# Mutating a minibinder against a Chlamydia C2H2-type domain-containing protein

The target is a C2H2-type domain-containing protein from Chlamydia.

Target sequence: MGNVDDLKLYICRLKFPGEKEVIKYSLSPEKICELGEEELFSNPIEVSGSLEKIDNEQWILSLSISTQLGLRCCICDKKFLYSVNSIEISHLICHEDAKSGVFDCKDLIRQELLLESDHFQECEKESCPERGNIVQFLEDRKRIKRETPFDNL

Starting minibinder sequence: GLSDEEMRPLVPFVARRFRQVARRSRSDPDAAELLEDIAEFAERSPEFQEKNMPFLVEVAAGMSMREMRELVRANAPYLRRYRRRLRRRQ

In silico complex, binder last:
């Protein structure tokens, strides 16, 4: 069937070490979207790469992921599109990870995109119109290491 | 400490940032609630503002969403106690 499940890799189809399967598809965002994430995952995800059999017990999955994520500016909270111009994934698939002969890429792709979306992002890099209100704190981002900063509330 | 003029723009920034992270924390409703609580404390409690605003601005401007969730989880007993104390004064 055409694109019934682009996320599933049939590792059992690679018979000999050194065999590769080329991966290239455009993933609909609803395939990785969970409740409440529709703004974030609102654009197609371009996936390319390869799956290679290393030996009878291991495969290497190499993916390049590109998309636009729907984010909110960390300063002014306005919506903007954040371009991901590629995330490179290299993942070792072991026999126990895919005992059925199938490896599902959903969580791998999803978690990499969530990690990318987790960072502090402005609607205009270093030029959000409201940036002036907090500029001194944005230029000196020292790590905060306190474990119980509210213990004397 | 911060002057009243310096404090004025920081309150809405801090409150928006904590609520933004709360909206992205649906898989951890306890953390989401605590993040919302901090936003409310920052908006409505002059005592909380005076004691915590410089720290909160550093958090809001310097931490990832994951780090902010971890912060509120680690401080949950203190934040919950403070919430109870504020509600008794009403």
């Amino acid at each position: 069937m055409g694109n019934v499940d682009d996320l599933k890799l049939y590792i059992c189809r690679l018979k000999f070490p050194g065999e590769k399967e080329v991966i290239k598809y455009s993933l609909s965002p609803e395939k990785i979207c969970e409740l409440g994430e529709e703004e974030l995952f609102s654009n197609p995800i371009e996936v390319s790469g390869s799956l290679e059999k290393i030996d009878n017990e291991q495969w290497i999955l190499s993916l390049s992921i590109s998309t636009q994520l729907g984010l909110r500016c960390c300063i002014c909270d306005k919506k903007f599109l954040y371009s991901v111009n590629s995330i490179e994934i290299s993942h070792l698939i072991c026999h126990e990870d895919a005992k059925s002969g199938v490896f599902d890429c959903k969580d791998l792709i999803r978690q990499e995109l969530l990690l990318e979306s987790d960072h502090f992002q402005e609607c205009e890099k270093e030029s959000c119109p409201e940036r002036g209100n907090i500029v001194q704190f944005l230029e000196d981002r020292k790590r905060i290491k306190r474990e119980t900063p509210f213990d004397n509330l | 400490g911060l002057s009243d003029e310096e404090m004025r723009p920081l309150v809405p920034f801090v409150a928006r940032r904590f609520r933004q992270v709360a909206r992205r924390s649906r898989s951890d409703p306890d953390a989401a609630e605590l993040l919302e609580d901090i936003a409310e404390f920052a908006e409505r409690s002059p005592e909380f503002q005076e004691k915590n605003m410089p720290f909160l601005v550093e958090v809001a401007a310097g931490m990832s969403m994951r780090e902010m969730r971890e912060l509120v989880r680690a401080n949950a007993p203190y934040l919950r106690r403070y919430r109870r104390r504020l509600r008794r004064r009403q």

Every structure and every change in binding described here is computed, and none has been measured.

## 1. p.Glu58Phe

Glu58, in the binder's third helix, lies against target Phe137 and Ile144. The predicted outcome of p.Glu58Phe for engagement of the target is essentially no change, so the starting design remains the incumbent.

The ring keeps Ile144 and trades Phe137 for target Arg141. Elsewhere, binder Leu2 picks up Phe137, while binder Phe48 and Tyr82 let go of target Leu153. The extra hydrophobic bulk seems to redistribute the packing without improving it.

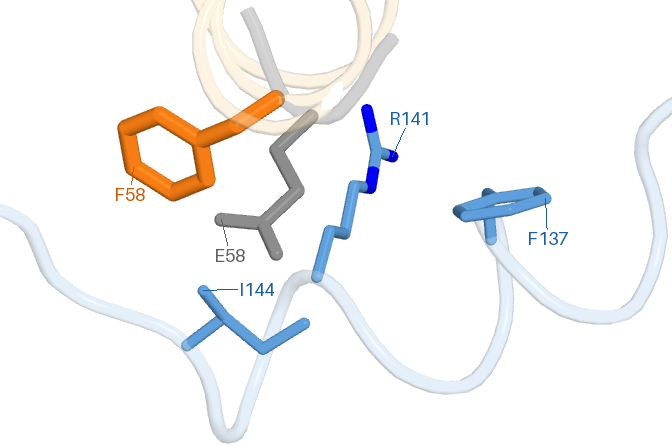
The p.Glu58Phe site with target Phe137, Arg141 and Ile144, showing the old side chain in gray, the new one in orange and target residues in blue. The close-ups each come from a single predicted structure, whose polar contacts are dashed; some don't hold up in repeat predictions, and the text doesn't count them.

## 2. p.Leu2Phe

Leu2 sits in the binder's N-terminal loop and has no lasting contact with the target. The p.Leu2Phe change is predicted to be neutral for binding and is not kept.

The phenylalanine reaches target Phe137, while binder Ser64 stops resting against target Asp118. An aromatic contact made from a probably mobile terminus may be worth little once the cost of holding it still is paid.

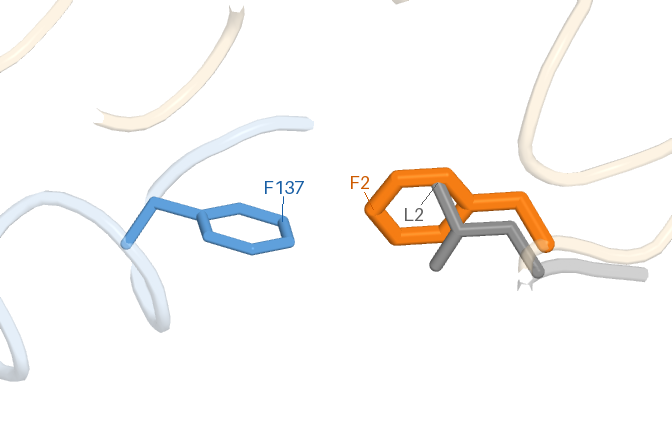
The p.Leu2Phe site with target Phe137.

## 3. p.Arg26Leu

Arg26, in the loop after the binder's first helix, rests against target Gly36. For the p.Arg26Leu variant, predicted affinity stays about level with that of the incumbent, which is retained.

The leucine meets target Leu35 instead, and binder Arg24 gains a contact with target Leu40. Leucine against leucine is reasonable chemistry, but this loop appears to contribute little with either side chain.

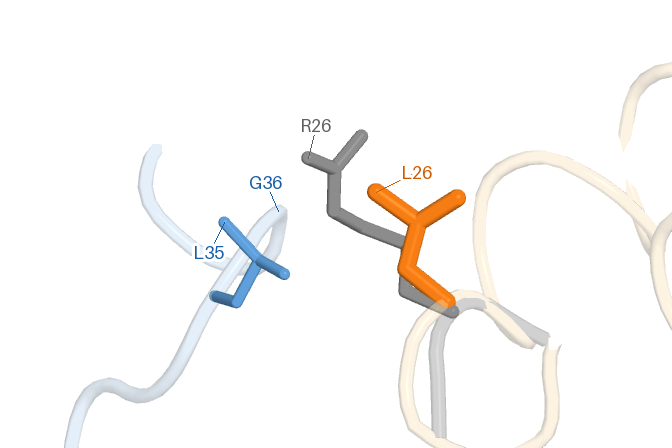
The p.Arg26Leu site with target Leu35 and Gly36.

## 4. p.Met65Phe

Met65, in the binder's fourth helix, hydrogen-bonds through its backbone to target Asp118, including a main-chain to main-chain bond. Under p.Met65Phe, the modelled affinity moves upward, and this mutant becomes the incumbent.

The bond between the main chains survives, and although the other backbone interaction drops out, the residue now also packs against Asp118. A ring is broader and less flexible than methionine, so it plausibly covers this surface at a smaller cost in conformational freedom.

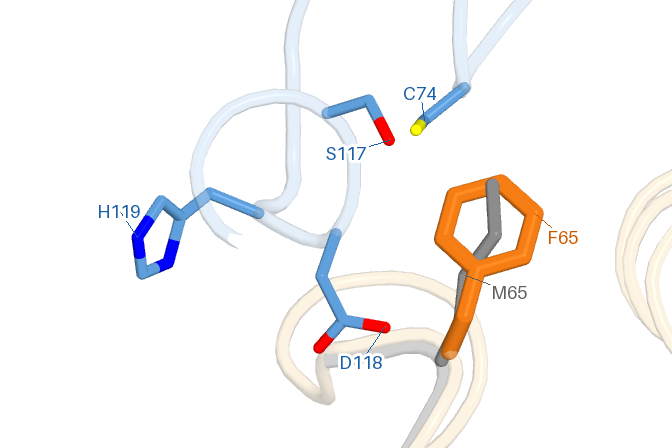
The p.Met65Phe site with target Cys74, Ser117, Asp118 and His119.

## 5. p.Gln20Lys

Gln20, in the binder's first helix, hydrogen-bonds to the backbone of target Cys73 and to target Asp77. The p.Gln20Lys mutation is predicted to be strongly unfavorable for binding and is dropped.

The mutant cannot be placed on the target with any confidence, so there are no new contacts to interpret. A glutamine amide can both donate and accept hydrogen bonds, whereas lysine only donates and brings a positive charge near target Arg72. Either difference could matter.

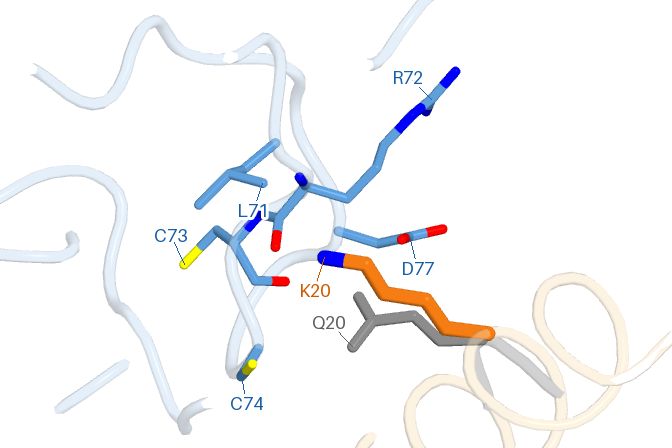
The p.Gln20Lys variant superimposed on the incumbent's pose, with target Leu71, Arg72, Cys73, Cys74 and Asp77.

## 6. p.Ala61Gln

Ala61, in the binder's third helix, only grazes target Phe120, Phe137 and Leu138. In simulations of the complex, the p.Ala61Gln variant is predicted to bind far less favorably than the incumbent, and it is discarded.

The glutamine does reach Phe120 and Leu138, but this puts a polar amide among hydrophobic side chains, where it probably sheds water without finding a partner. Nearby, binder Val57 loses Phe137, and both the Ser64 hydrogen bond and the Phe65 main-chain bond to target Asp118 disappear.

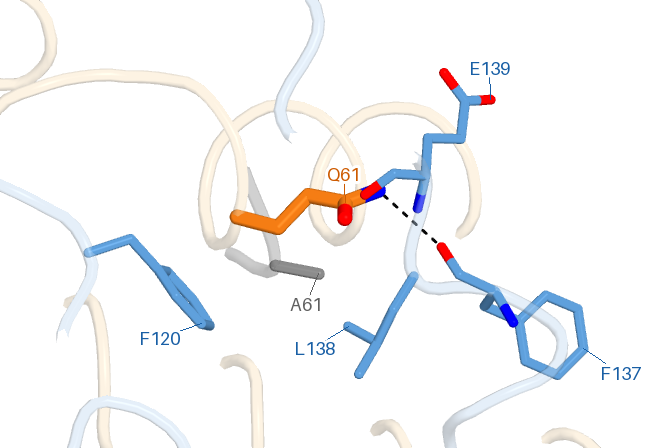
The p.Ala61Gln site with target Phe120, Phe137, Leu138 and Glu139.

## 7. p.Arg16Ala

Arg16, in the binder's first helix, hydrogen-bonds to the backbone of target Ile75 and forms a salt bridge with target Glu130. The computed outcome of p.Arg16Ala for engagement of the target is a large loss, and the incumbent stands.

Alanine touches target Asp77 but can make neither polar interaction. Farther away, binder Arg69 loses its salt bridge to target Asp118, and Phe65 its main-chain bond to the same residue. This suggests that Arg16 helps set the register of the wider interface.

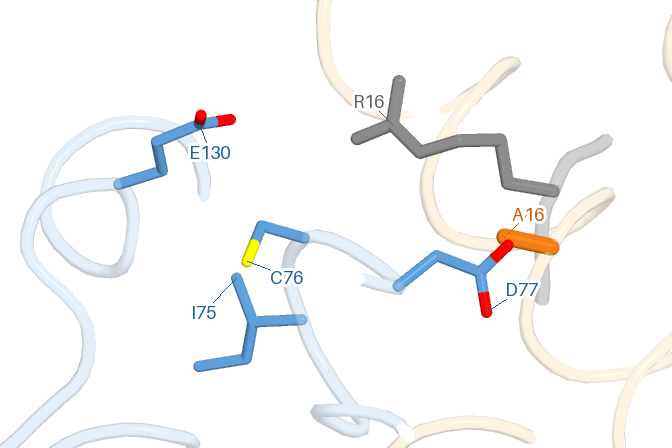
The p.Arg16Ala site with target Ile75, Cys76, Asp77 and Glu130.

## 8. p.Ala61Leu

The incumbent still has alanine at binder position 61, just brushing target Phe120, Phe137 and Leu138. The p.Ala61Leu change is predicted to help binding, and it joins Phe65 in the new incumbent.

The leucine settles against target Ile134 and Val135. It is close to glutamine in size, so the contrast between them points to a hydrophobic recess that alanine underfills and an amide suits poorly. The surroundings adjust too: binder Glu6 gains a salt bridge to target Arg141, while binder Arg16 gives up Glu130 and lies along target Cys76 and Asp77.

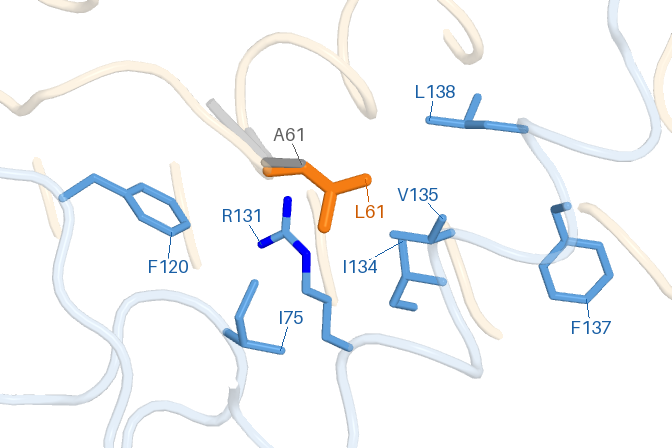
The p.Ala61Leu site with target Ile75, Phe120, Arg131, Ile134, Val135, Phe137 and Leu138.

## 9. p.Arg69Tyr

Arg69, in the binder's fourth helix, forms a salt bridge with target Asp118. For the p.Arg69Tyr variant, predicted affinity falls relative to the incumbent, so the arginine stays.

The tyrosine finds no stable partner, and the salt bridges from binder Arg24 to Asp118 and from binder Glu6 to target Arg141 also go. Binder Ser64 regains its hydrogen bond to Asp118, but a neutral donor is apparently a poor substitute for positive charge around this carboxylate.

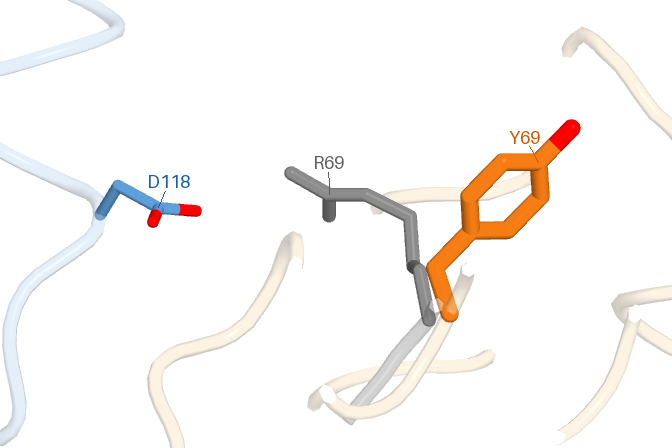
The p.Arg69Tyr site with target Asp118.

## 10. p.Arg16Lys

Binder Arg16 now runs along target Cys76 and Asp77, still hydrogen-bonded to the Ile75 backbone. Under p.Arg16Lys, the computed affinity moves downward, and the mutation is not adopted.

Lysine keeps the charge and the Asp77 contact but loses Cys76 and the bond to Ile75. Alanine lost that bond too, whereas the Glu130 salt bridge vanished in an improved design. The likely requirement is therefore the reach and hydrogen-bonding geometry of the guanidinium group, beyond its charge alone.

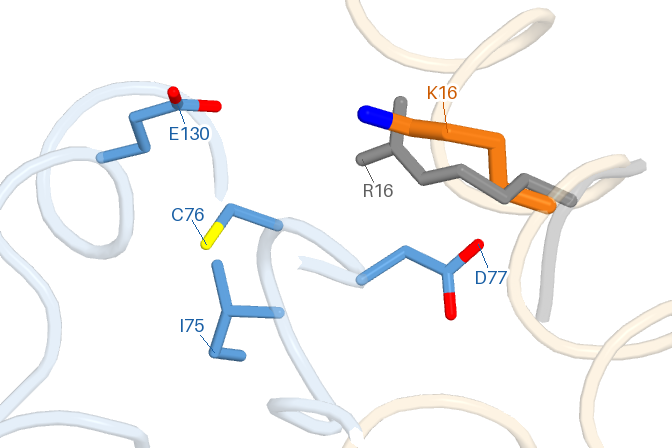
The p.Arg16Lys site with target Ile75, Cys76, Asp77 and Glu130.

## 11. p.Phe13Leu

Phe13, in the binder's first helix, contacts both Ile75 and Ile134 of the target. The p.Phe13Leu mutation is predicted to be highly unfavorable for binding and is set aside.

Leucine holds on to Ile134 but no longer reaches Ile75. The ring appears to bridge the target's cysteine-rich loop and the helix carrying Ile134, a gap that the smaller side chain cannot span despite being hydrophobic.

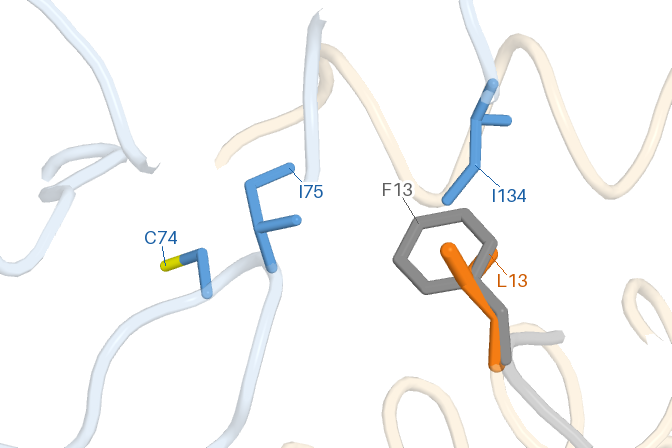
The p.Phe13Leu site with target Cys74, Ile75 and Ile134.

## 12. p.Pro9Val

Pro9, in the binder's first helix, lies against target Phe137 in the incumbent. In simulations of the complex, the p.Pro9Val variant is predicted to bind more favorably, and it takes over as the incumbent, carrying Leu61 and Phe65 with it.

Valine touches the same Phe137 and nothing else changes, so the contacts do not explain the gain. It may fit the ring more closely, or the helix may benefit from the backbone NH that proline lacks.

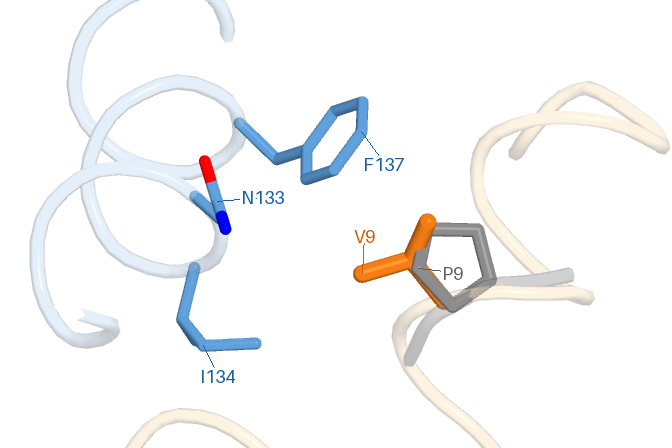
The p.Pro9Val site with target Asn133, Ile134 and Phe137.

## 13. p.Gln20Arg

Binder Gln20 still links the backbone of target Cys73 to target Asp77. The predicted outcome of p.Gln20Arg for engagement of the target is a severe loss, so the glutamine is retained.

The arginine lies against target Arg72 and hydrogen-bonds to the backbone of Arg72 and Cys73, but the bond to Asp77 is gone. Binder Arg23 also loses its salt bridge to Asp77. Taken with the lysine result, this suggests that a long cation fits poorly here, even with an acidic residue close by.

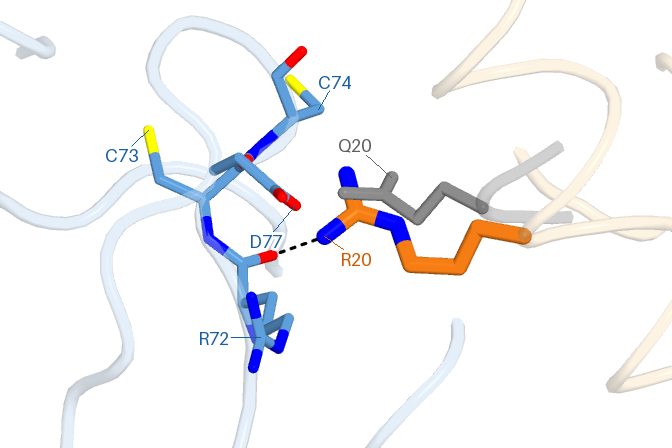
The p.Gln20Arg site with target Arg72, Cys73, Cys74 and Asp77.

## 14. p.Lys51Glu

Lys51, in the binder's third helix, rests against target Asn152 and hydrogen-bonds to its backbone. The p.Lys51Glu change is computed to be neutral for binding, and the incumbent is unchanged.

The glutamate contacts target Pro149 instead, while binder Asn52 and Asn75 gain hydrogen bonds to target Thr148 and the Asp151 backbone, respectively. The target's C-terminal tail seems adaptable enough to absorb a charge reversal by exchanging partners.

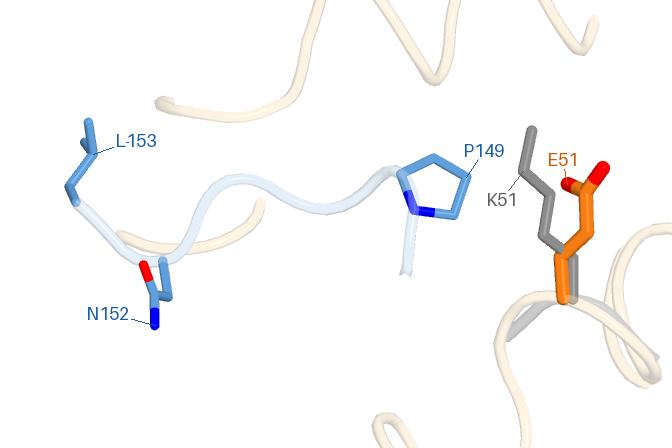
The p.Lys51Glu site with target Pro149, Asn152 and Leu153.

## 15. p.Leu61Phe

Binder Leu61 sits against target Ile134 and Val135. For the p.Leu61Phe variant, predicted affinity falls steeply, and the leucine is kept.

The ring touches target Ile75, Phe120, Ile134 and Leu138, which looks attractive in isolation. However, it loses Val135, binder Phe65 leaves target Cys74, and the salt bridge from binder Arg24 to target Asp118 breaks. Binder Arg23 also comes close to the like charge of target Arg72. Phenylalanine probably overfills the recess and shifts the binder away from its better pose.

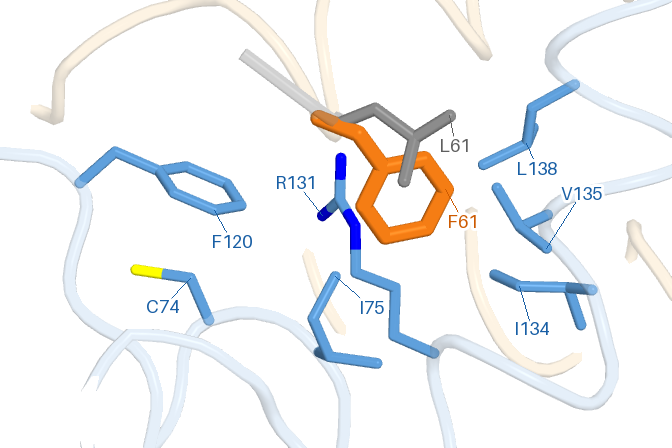
The p.Leu61Phe site with target Cys74, Ile75, Phe120, Arg131, Ile134, Val135 and Leu138.

## 16. p.Leu2Ala

In the incumbent, binder Leu2 makes only glancing contact with target Arg141. Under p.Leu2Ala, the modelled affinity does not move appreciably, and the mutation is not carried forward.

Alanine skims Arg141 in the same way. With both a larger and a smaller side chain tolerated, this position seems to bear little of the interface.

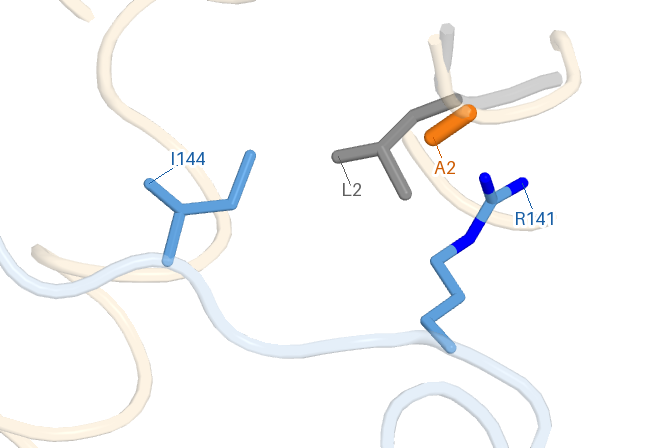
The p.Leu2Ala site with target Arg141 and Ile144.

## The resulting design

The best design combines p.Pro9Val, p.Ala61Leu and p.Met65Phe. It is predicted to bind far better than the starting design, and its interface is modelled with confidence.

Final sequence: GLSDEEMRVLVPFVARRFRQVARRSRSDPDAAELLEDIAEFAERSPEFQEKNMPFLVEVALGMSFREMRELVRANAPYLRRYRRRLRRRQ

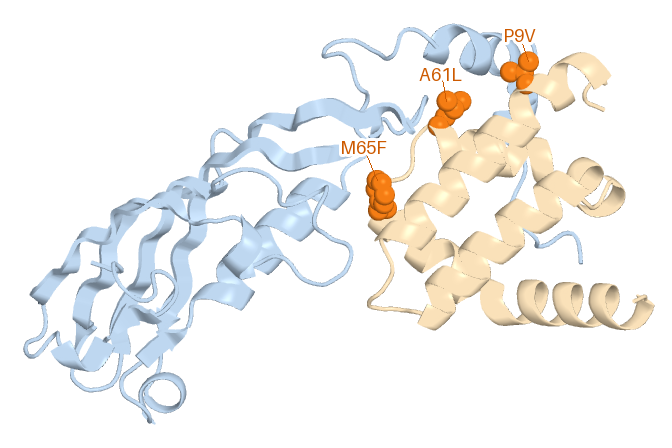
The whole final complex, with the target in pale blue, the binder in pale orange and the side chains that differ from the start as orange spheres.

## What this target wants from a binder

The predictions favor precise polar contacts along target residues Cys73 to Asp77. Binder position 16 is best served by arginine, bonded to the Ile75 backbone, and position 20 by glutamine, linking the Cys73 backbone to Asp77. Lysine should be avoided at both, as should alanine at 16 and arginine at 20.

On the neighboring hydrophobic surface, they favor side chains of the right size: phenylalanine at 13 to span target Ile75 and Ile134, valine over proline at 9 against Phe137, and leucine at 61 against Ile134 and Val135. Position 61 appears underfilled by alanine and fares much worse with a polar amide or an aromatic ring. Around target Asp118, the preference is for phenylalanine at 65, with its main-chain hydrogen bond intact, and a salt-bridging arginine at 69.

Target Phe150 is also surrounded by binder residues, including Ile38, Phe55, Leu56, Tyr78 and Leu79, although none of these was varied. The substitutions tried at binder positions 2, 26, 51 and 58 make little predicted difference. Throughout, the models favor preserving the central hydrogen bonds and a close hydrophobic fit over simply adding contacts.